Scientist: The site on this YdcH family protein from Enterobacteriaceae poses a chemical problem: its largely helical surface mixes aromatic and aliphatic side chains with acids and lysines. How does a minibinder cover the greasy parts while accommodating the charges?

The target sequence is: MVTLWGNYEGISQRFMSLFDKHNKLDHEIARKEGSDGRGYNAEVVRMKKQKLQLKDEMLKILQQESVKEV

The starting binder is: SEEEERNESPEEKRIVIVAIMFLLVVILAFDEDDTSEETLEEIRTKSEPIIDQLSKAQARQVLRFLRMMKGKVAPPLARKFQVVISVIEEKLN

Modelled complex:
């Protein structure tokens, strides 16, 4: 019966947006690596770098929340 | 009628939010394709202290959220979510 939405609105929207982008990139990388058959792909490398940047942003948000009290 | 009231303190809700974000970062810390026994064990090991801080009521809220997110992610990542879900289920029993 307890909803999680009320606690997430200010922070979870940004965090969840980053998570959603990460998940979409993960799906796209899997498709390109599996379907191309060429192996190395500069677009895939760029997408993997973007994915790592999204993880880094999510970690920063977590660190800010772990020391703040709202 | 005893004192079984809903407990929705702002502090308890914040603990749930922070725990969820910590657990998501733990799950995402590893390559998504890597579902080796070693990686799954590390996810379990890193998630346990986070889950240990939760009351049973808080753990159920986290569990509900993680189950929802597991349904939205690709299968290798879903397997990692399931590791954390299993840790919570063990703590609840």
């Amino acid at each position: 019966m307890v909803t999680l939405w009320g606690n997430y609105e200010g922070i979870s929207q940004r965090f969840m947006s980053l998570f959603d982008k990460h998940n979409k990139l993960d799906h796209e990388i899997a498709r390109k690596e599996g379907s191309d058959g060429r192996g190395y792909n500069a677009e895939v490398v760029r997408m993997k770098k973007q994915k790592l940047q999204l993880k880094d942003e999510m970690l920063k948000i977590l660190q800010q929340e772990s020391v703040k009290e709202v | 009628s005893e004192e079984e009231e809903r407990n929705e303190s702002p502090e308890e809700k914040r603990i749930v939010i922070v725990a969820i974000m910590f657990l998501l970062v733990v799950i995402l810390a590893f390559d998504e394709d890597d579902t080796s026994e070693e990686t799954l064990e590390e996810i379990r090991t890193k998630s346990e202290p986070i889950i240990d801080q939760l009351s049973k009521a808080q753990a159920r809220q986290v569990l509900r959220f993680l189950r929802m997110m597991k349904g939205k992610v690709a299968p290798p990542l879903a397997r990692k979510f399931q590791v954390v879900i299993s840790v919570i289920e063990e703590k609840l029993n």

Colleague: We can compare each mutant with the template, meaning the best design so far. Every structure and binding outcome here is computed, not measured.

Scientist: Would the R14M/F81Y mutant bind more weakly than the starting template, or more strongly?

Colleague: More weakly, the prediction says. In the binder's second helix, Arg14 hydrogen-bonds to the backbone of target Glu65 and Lys68, while Phe81 in the fifth helix rests against target Phe19. Methionine cannot donate those bonds, and tyrosine brings a hydroxyl to a nonpolar contact. Either could hurt, but the mutant has no reliable modelled placement to inspect. The template stays.

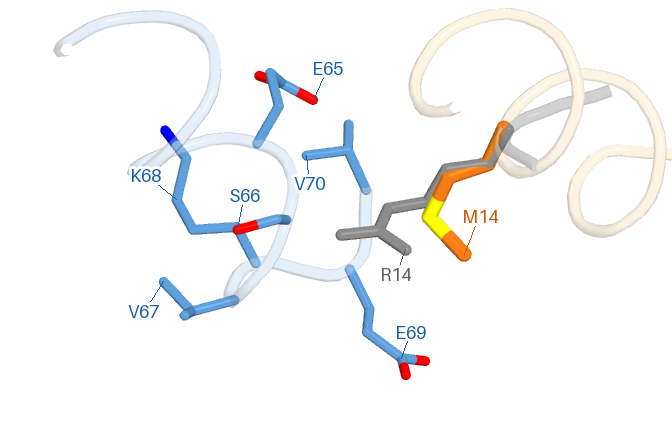
R14M is laid onto the earlier pose near target Glu65 and Lys68, with the old side chain gray, the new one orange and target residues blue. Throughout, dashed lines are the polar contacts of just the one model drawn; some don't hold up in repeat predictions, and the text doesn't count them.

Scientist: Would L28E/F81I outcompete the template for the target?

Colleague: No, it is predicted to lose. Leu28, in the binder's second helix, lies against target Phe19 and Met58. A carboxylate there would probably be costly to strip of water, and isoleucine at binder position 81 removes an aromatic partner for Phe19. The mutant's placement is uncertain, and neither mutation can be blamed alone.

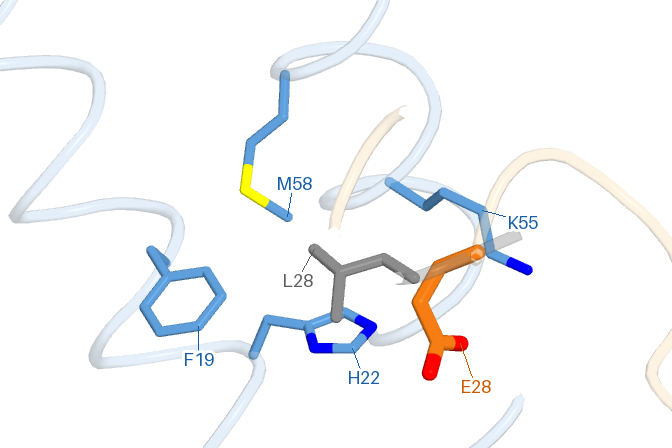
L28E is shown with target Phe19, His22, Lys55 and Met58.

Scientist: Would V25Q be a gain or a loss for binding?

Colleague: A large predicted gain, and it becomes the template. Val25, in the binder's second helix, touches target Phe15 and Leu62. Glutamine keeps Leu62, reaches target Gln63 and hydrogen-bonds to target Ser66.

The whole binder also shifts. Its Val18, Met21 and Leu24 pick up target Glu69, Ser66 and Leu62 respectively, while some contacts go, including binder Phe22 with Leu62. The benefit may come from this new seating as much as from the hydrogen bond.

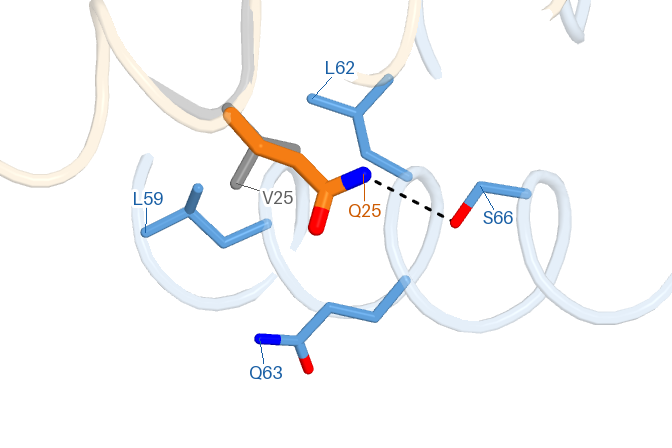
V25Q is shown with the old binder laid onto the new pose, near target Leu62, Gln63 and Ser66.

Scientist: Should I prioritize E8M/I17R when choosing which binders to make?

Colleague: Yes, predicted binding rises, and both mutations carry forward. Binder Glu8, in a loop, has no consistent partner, whereas methionine meets target Trp5. In the second helix, Arg17 keeps isoleucine's contact with target Gly10, adding a hydrogen bond to the backbone of target Glu9 and a salt bridge to Glu69. Both changes make chemical sense, so the credit cannot be divided.

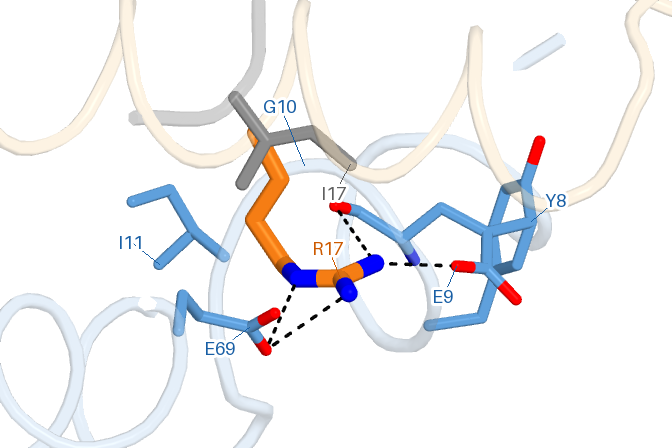
I17R is shown with target Glu9, Gly10 and Glu69.

Scientist: Rank R17K/E32S against the template: which binds more strongly?

Colleague: Neither; they look equivalent in the model, so the template stays. Binder Lys17 still pairs with target Glu69, and bonds to the backbone of Gly10 instead of Glu9. In a binder loop, Ser32 gives up glutamate's hydrogen bond to target His22 and salt bridge to Lys51, but also escapes the like charge of target Asp26. Those effects may offset each other, though binder Asp33 now approaches that same acid.

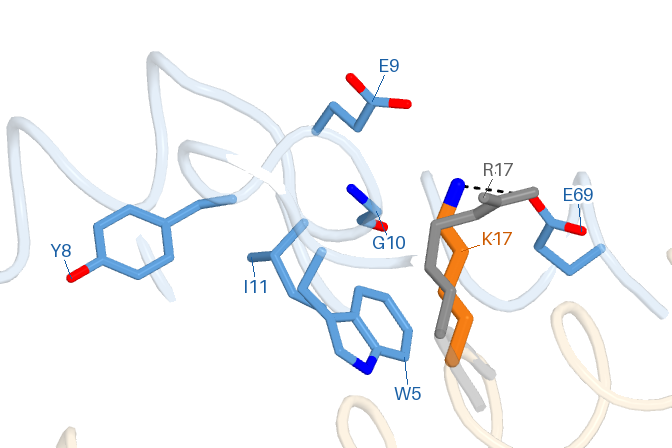
R17K is shown with target Glu9, Gly10 and Glu69.

Scientist: What does Q61R do to complex formation?

Colleague: Complex formation is predicted to be favoured, and this mutant becomes the template. Gln61, in the binder's fourth helix, makes no lasting contact. Arginine lies along target Glu9 and forms a salt bridge with it. Binder Val16 and Ile20 also meet Glu9, and binder Phe65 meets target Tyr8, although binder Gln25 leaves Gln63. A long, positive side chain plausibly helps secure this acidic target loop.

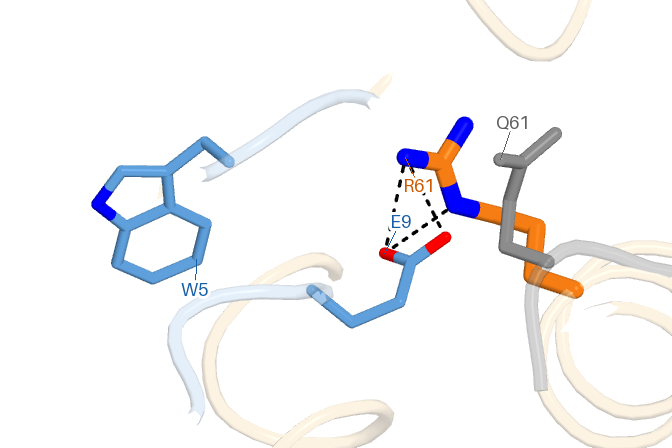
Q61R is shown with target Trp5 and Glu9.

Scientist: Would M68Q bind more weakly than this template, or more strongly?

Colleague: Probably neither; the predictions are roughly equal. In the fourth helix, binder Met68 touches target Tyr8, while glutamine touches Trp5. Binder Gln25 regains target Gln63, but binder Met69 loses target Met16 and binder Lys72 loses its salt bridge to Asp20. It looks like an even trade and is not kept.

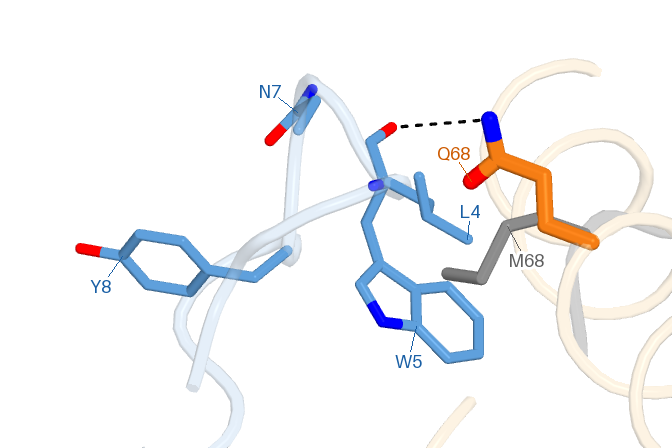
M68Q is shown with target Trp5 and Tyr8.

Scientist: Would V73H outcompete the template?

Colleague: Plausibly not; they are modelled as evenly matched. The binder's loop residue Val73 sits against target Phe19. Histidine keeps that contact and hydrogen-bonds to target His22, Asn23 and Asp26. The richer contacts do not explain the tie, though exposed polar groups may simply be exchanging bonds to water for bonds to protein. Valine stays.

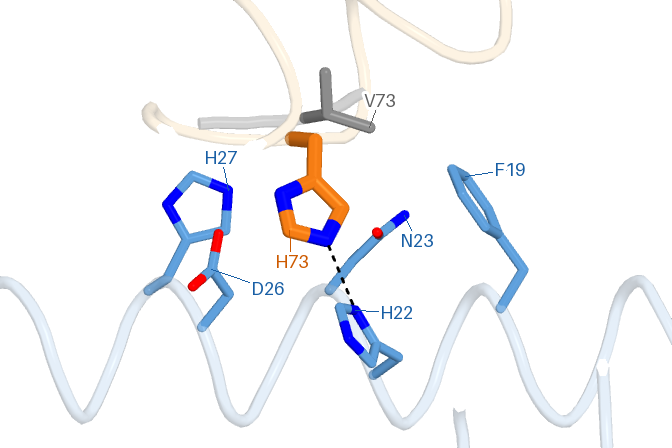
V73H is shown with target Phe19, His22, Asn23 and Asp26.

Scientist: Would F30P be a gain or a loss?

Colleague: Neither one, by prediction. This binder loop residue hydrogen-bonds to target Lys55 through its backbone, and proline preserves the bond. That suggests the aromatic ring contributes little to the interface. The template is unchanged.

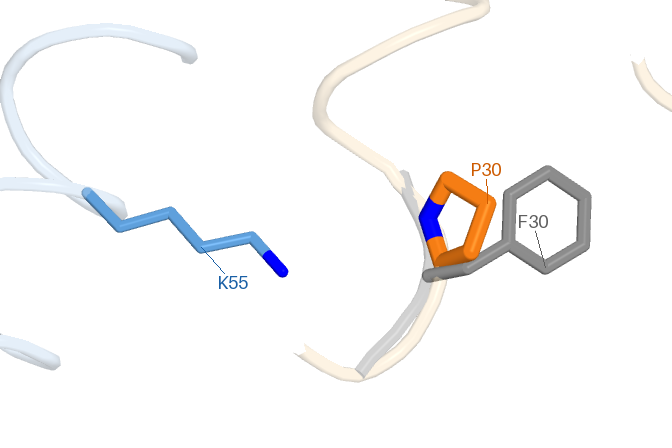
F30P is shown with target Lys55.

Scientist: Should I prioritize Q25M/L28M?

Colleague: No particular reason to; expected binding is about the same, and neither is adopted. Binder Met25 loses the hydrogen bond to target Ser66 but spreads across Leu59, Leu62 and Gln63. Binder Met28 retains leucine's contacts with target Phe15 and Leu59 and also leans on Lys55 and Met58. So the hydrogen bond appears replaceable, at least when this pair supplies extra nonpolar contact.

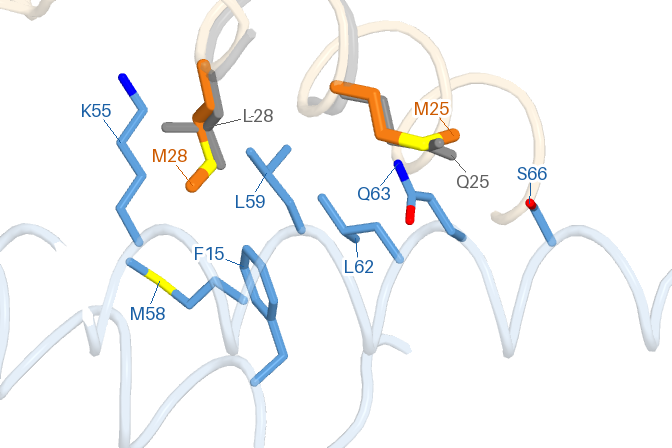
Q25M/L28M is shown with target Phe15, Met58, Leu59, Leu62 and Ser66.

Scientist: How does A74K rank against the template?

Colleague: Their computed binding looks equivalent. Ala74, in a binder loop, only grazes target Asp26 and His27. Lysine lies against both and reaches target Ala30, but forms no salt bridge. Placing a positive charge near an acid is apparently not enough, and alanine stays.

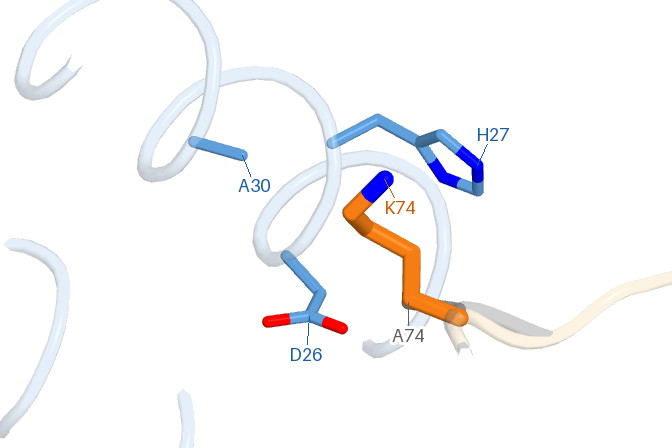
A74K is shown with target Asp26, His27 and Ala30.

Scientist: Predict the effect of M21L/F22R on complex formation.

Colleague: It is predicted to be essentially unaffected. In the second helix, binder Met21 contacts target Leu62, Glu65 and Ser66, whereas leucine contacts Ile11 and Glu65. Binder Phe22 touches Ser66, but arginine finds no regular partner. Meanwhile binder Arg17 gains a salt bridge to target Glu65 and a bond to the Gly10 backbone, perhaps compensating. The template holds.

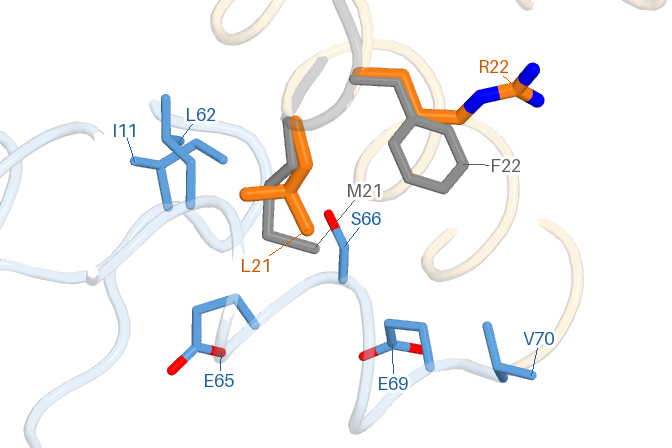
M21L/F22R is shown with target Ile11, Leu62, Glu65 and Ser66.

Scientist: Would V18H/F30Q bind more weakly or more strongly?

Colleague: Most likely neither, according to the model. In the second helix, binder residue 18 trades target Glu69 for Ser66, while Gln30 keeps the loop's backbone bond to target Lys55. Binder Arg14 lets go of Glu69, and binder Glu32 gains a salt bridge to Lys55. The changes seem to balance, and neither mutation carries forward.

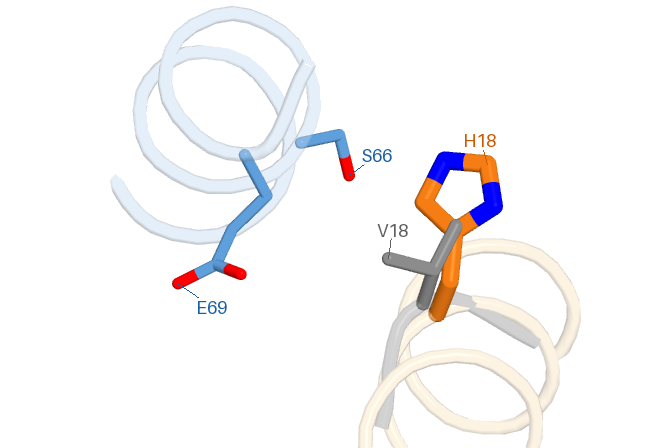
V18H is shown with target Ser66 and Glu69.

Scientist: Would V62A outcompete the template?

Colleague: Probably not; the prediction is a tie. Neither side chain at this position in the binder's fourth helix engages the target consistently. Some contacts elsewhere disappear, including the salt bridge from binder Lys72 to target Asp20, with no evident cost. Valine remains.

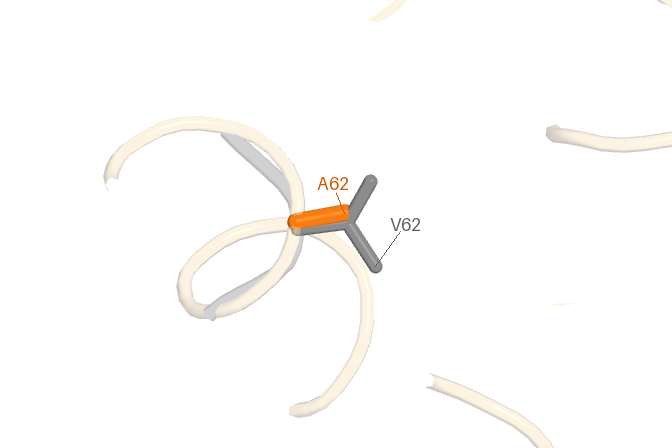
V62A is shown with no target residue close enough to draw.

Scientist: Would R17L/K72E be a gain or a loss?

Colleague: A large predicted loss, with no dependable bound arrangement. Binder Arg17 lies against target Trp5 and Gly10 and pairs with Glu69, a pairing leucine cannot make. Binder Lys72, in the fourth helix, touches target Phe19 and pairs with Asp20, which glutamate would probably repel. Both mutations make the binder more negative opposite target acids, a plausible cause, but their shares cannot be separated. The template stays.

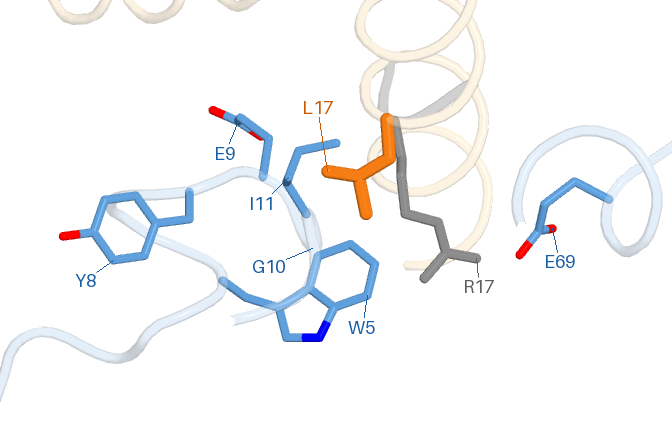
R17L is laid onto the earlier pose near target Trp5, Gly10 and Glu69.

Scientist: Should M68R be a priority?

Colleague: Not particularly; predicted binding is essentially unchanged. The binder gives up methionine's contact with target Tyr8, and arginine merely brushes target Asn7. As with glutamine here, losing the Tyr8 contact seems cheap, and the added charge finds no acid to pair with. Methionine stays.

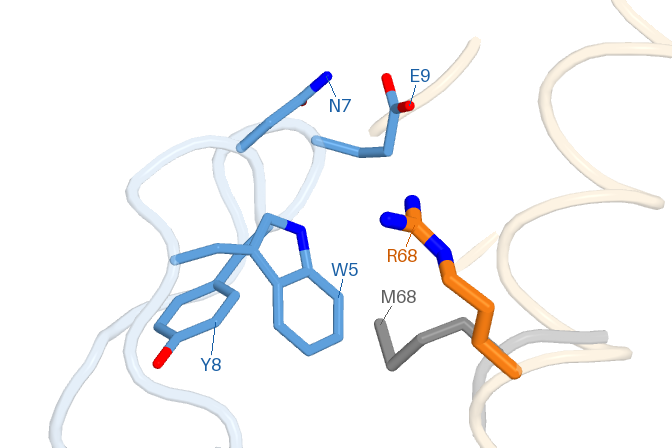
M68R is shown with target Trp5, Asn7, Tyr8 and Glu9.

Scientist: Which binds more strongly, E32D or the template?

Colleague: Neither; they are computed to be comparable. The binder's shorter acid keeps the bonds to target His22 and Lys51 and adds a salt bridge to Lys55, yet remains near target Asp26. Together with the serine mutant, this suggests that an acid earns little in this patch of mixed charge. Glutamate is retained.

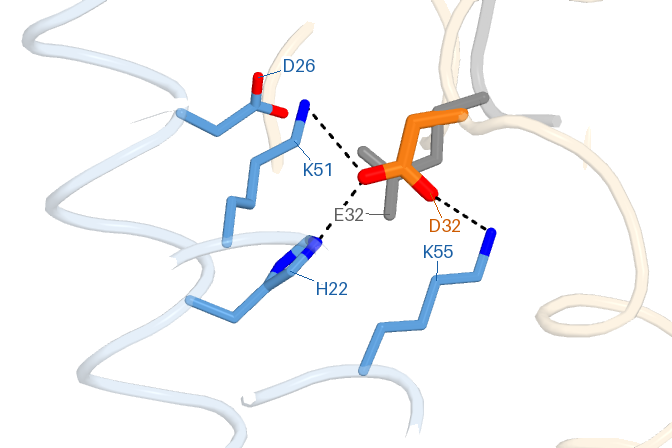
E32D is shown with target His22, Asp26, Lys51 and Lys55.

Scientist: How would K72T affect complex formation?

Colleague: It is predicted to leave it about the same, so the template stands. Threonine gives up lysine's contacts with target Phe19 and Asp20. Instead it touches target Trp5 and hydrogen-bonds to Asn23 and, through its backbone, His27. The Asp20 salt bridge again looks dispensable, although removing a charge does not tell us the cost of reversing it.

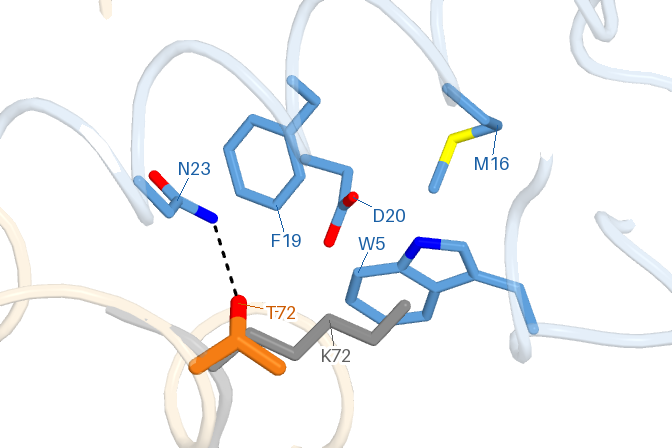
K72T is shown with target Trp5, Phe19, Asp20 and Asn23.

Scientist: Which design comes out best overall?

Colleague: The one carrying E8M/I17R/V25Q/Q61R, predicted to bind far better than the start, with a confidently modelled interface.

Its sequence is: SEEEERNMSPEEKRIVRVAIMFLLQVILAFDEDDTSEETLEEIRTKSEPIIDQLSKAQARRVLRFLRMMKGKVAPPLARKFQVVISVIEEKLN

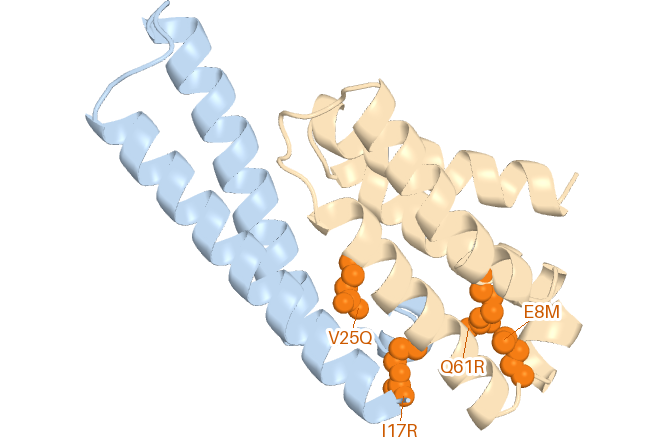
The whole final complex is shown with the target pale blue, the binder pale orange and the side chains that differ from the start as orange spheres.

Scientist: So what does this target want from a binder?

Colleague: The predictions favour a nonpolar core with well-placed positive charges beside it. Binder Met21, Leu24 and Leu28 together cover target Phe15, Leu59 and Leu62, while binder Met69, Val73 and Phe81 gather around target Phe19. Binder position 25 seems to want more reach than valine offers: glutamine serves, as does methionine alongside L28M.

The models also favour arginine at binder position 61, facing target Glu9, and a long, positive side chain at 17, facing target Glu69. Binder Met8 accompanies Arg17, but its Trp5 contact is not evident in the final interface. Binder positions 30, 32, 62, 68, 73 and 74 tolerate the substitutions tried, and extra contacts there bring no clear predicted benefit.

What the predictions discourage comes from paired mutations, so it is less sharply assigned: avoid putting an acid into the nonpolar core while changing binder Phe81, removing binder Arg14's backbone bonds while adding a hydroxyl at 81, or stripping and reversing the positive charges that face the target's acids.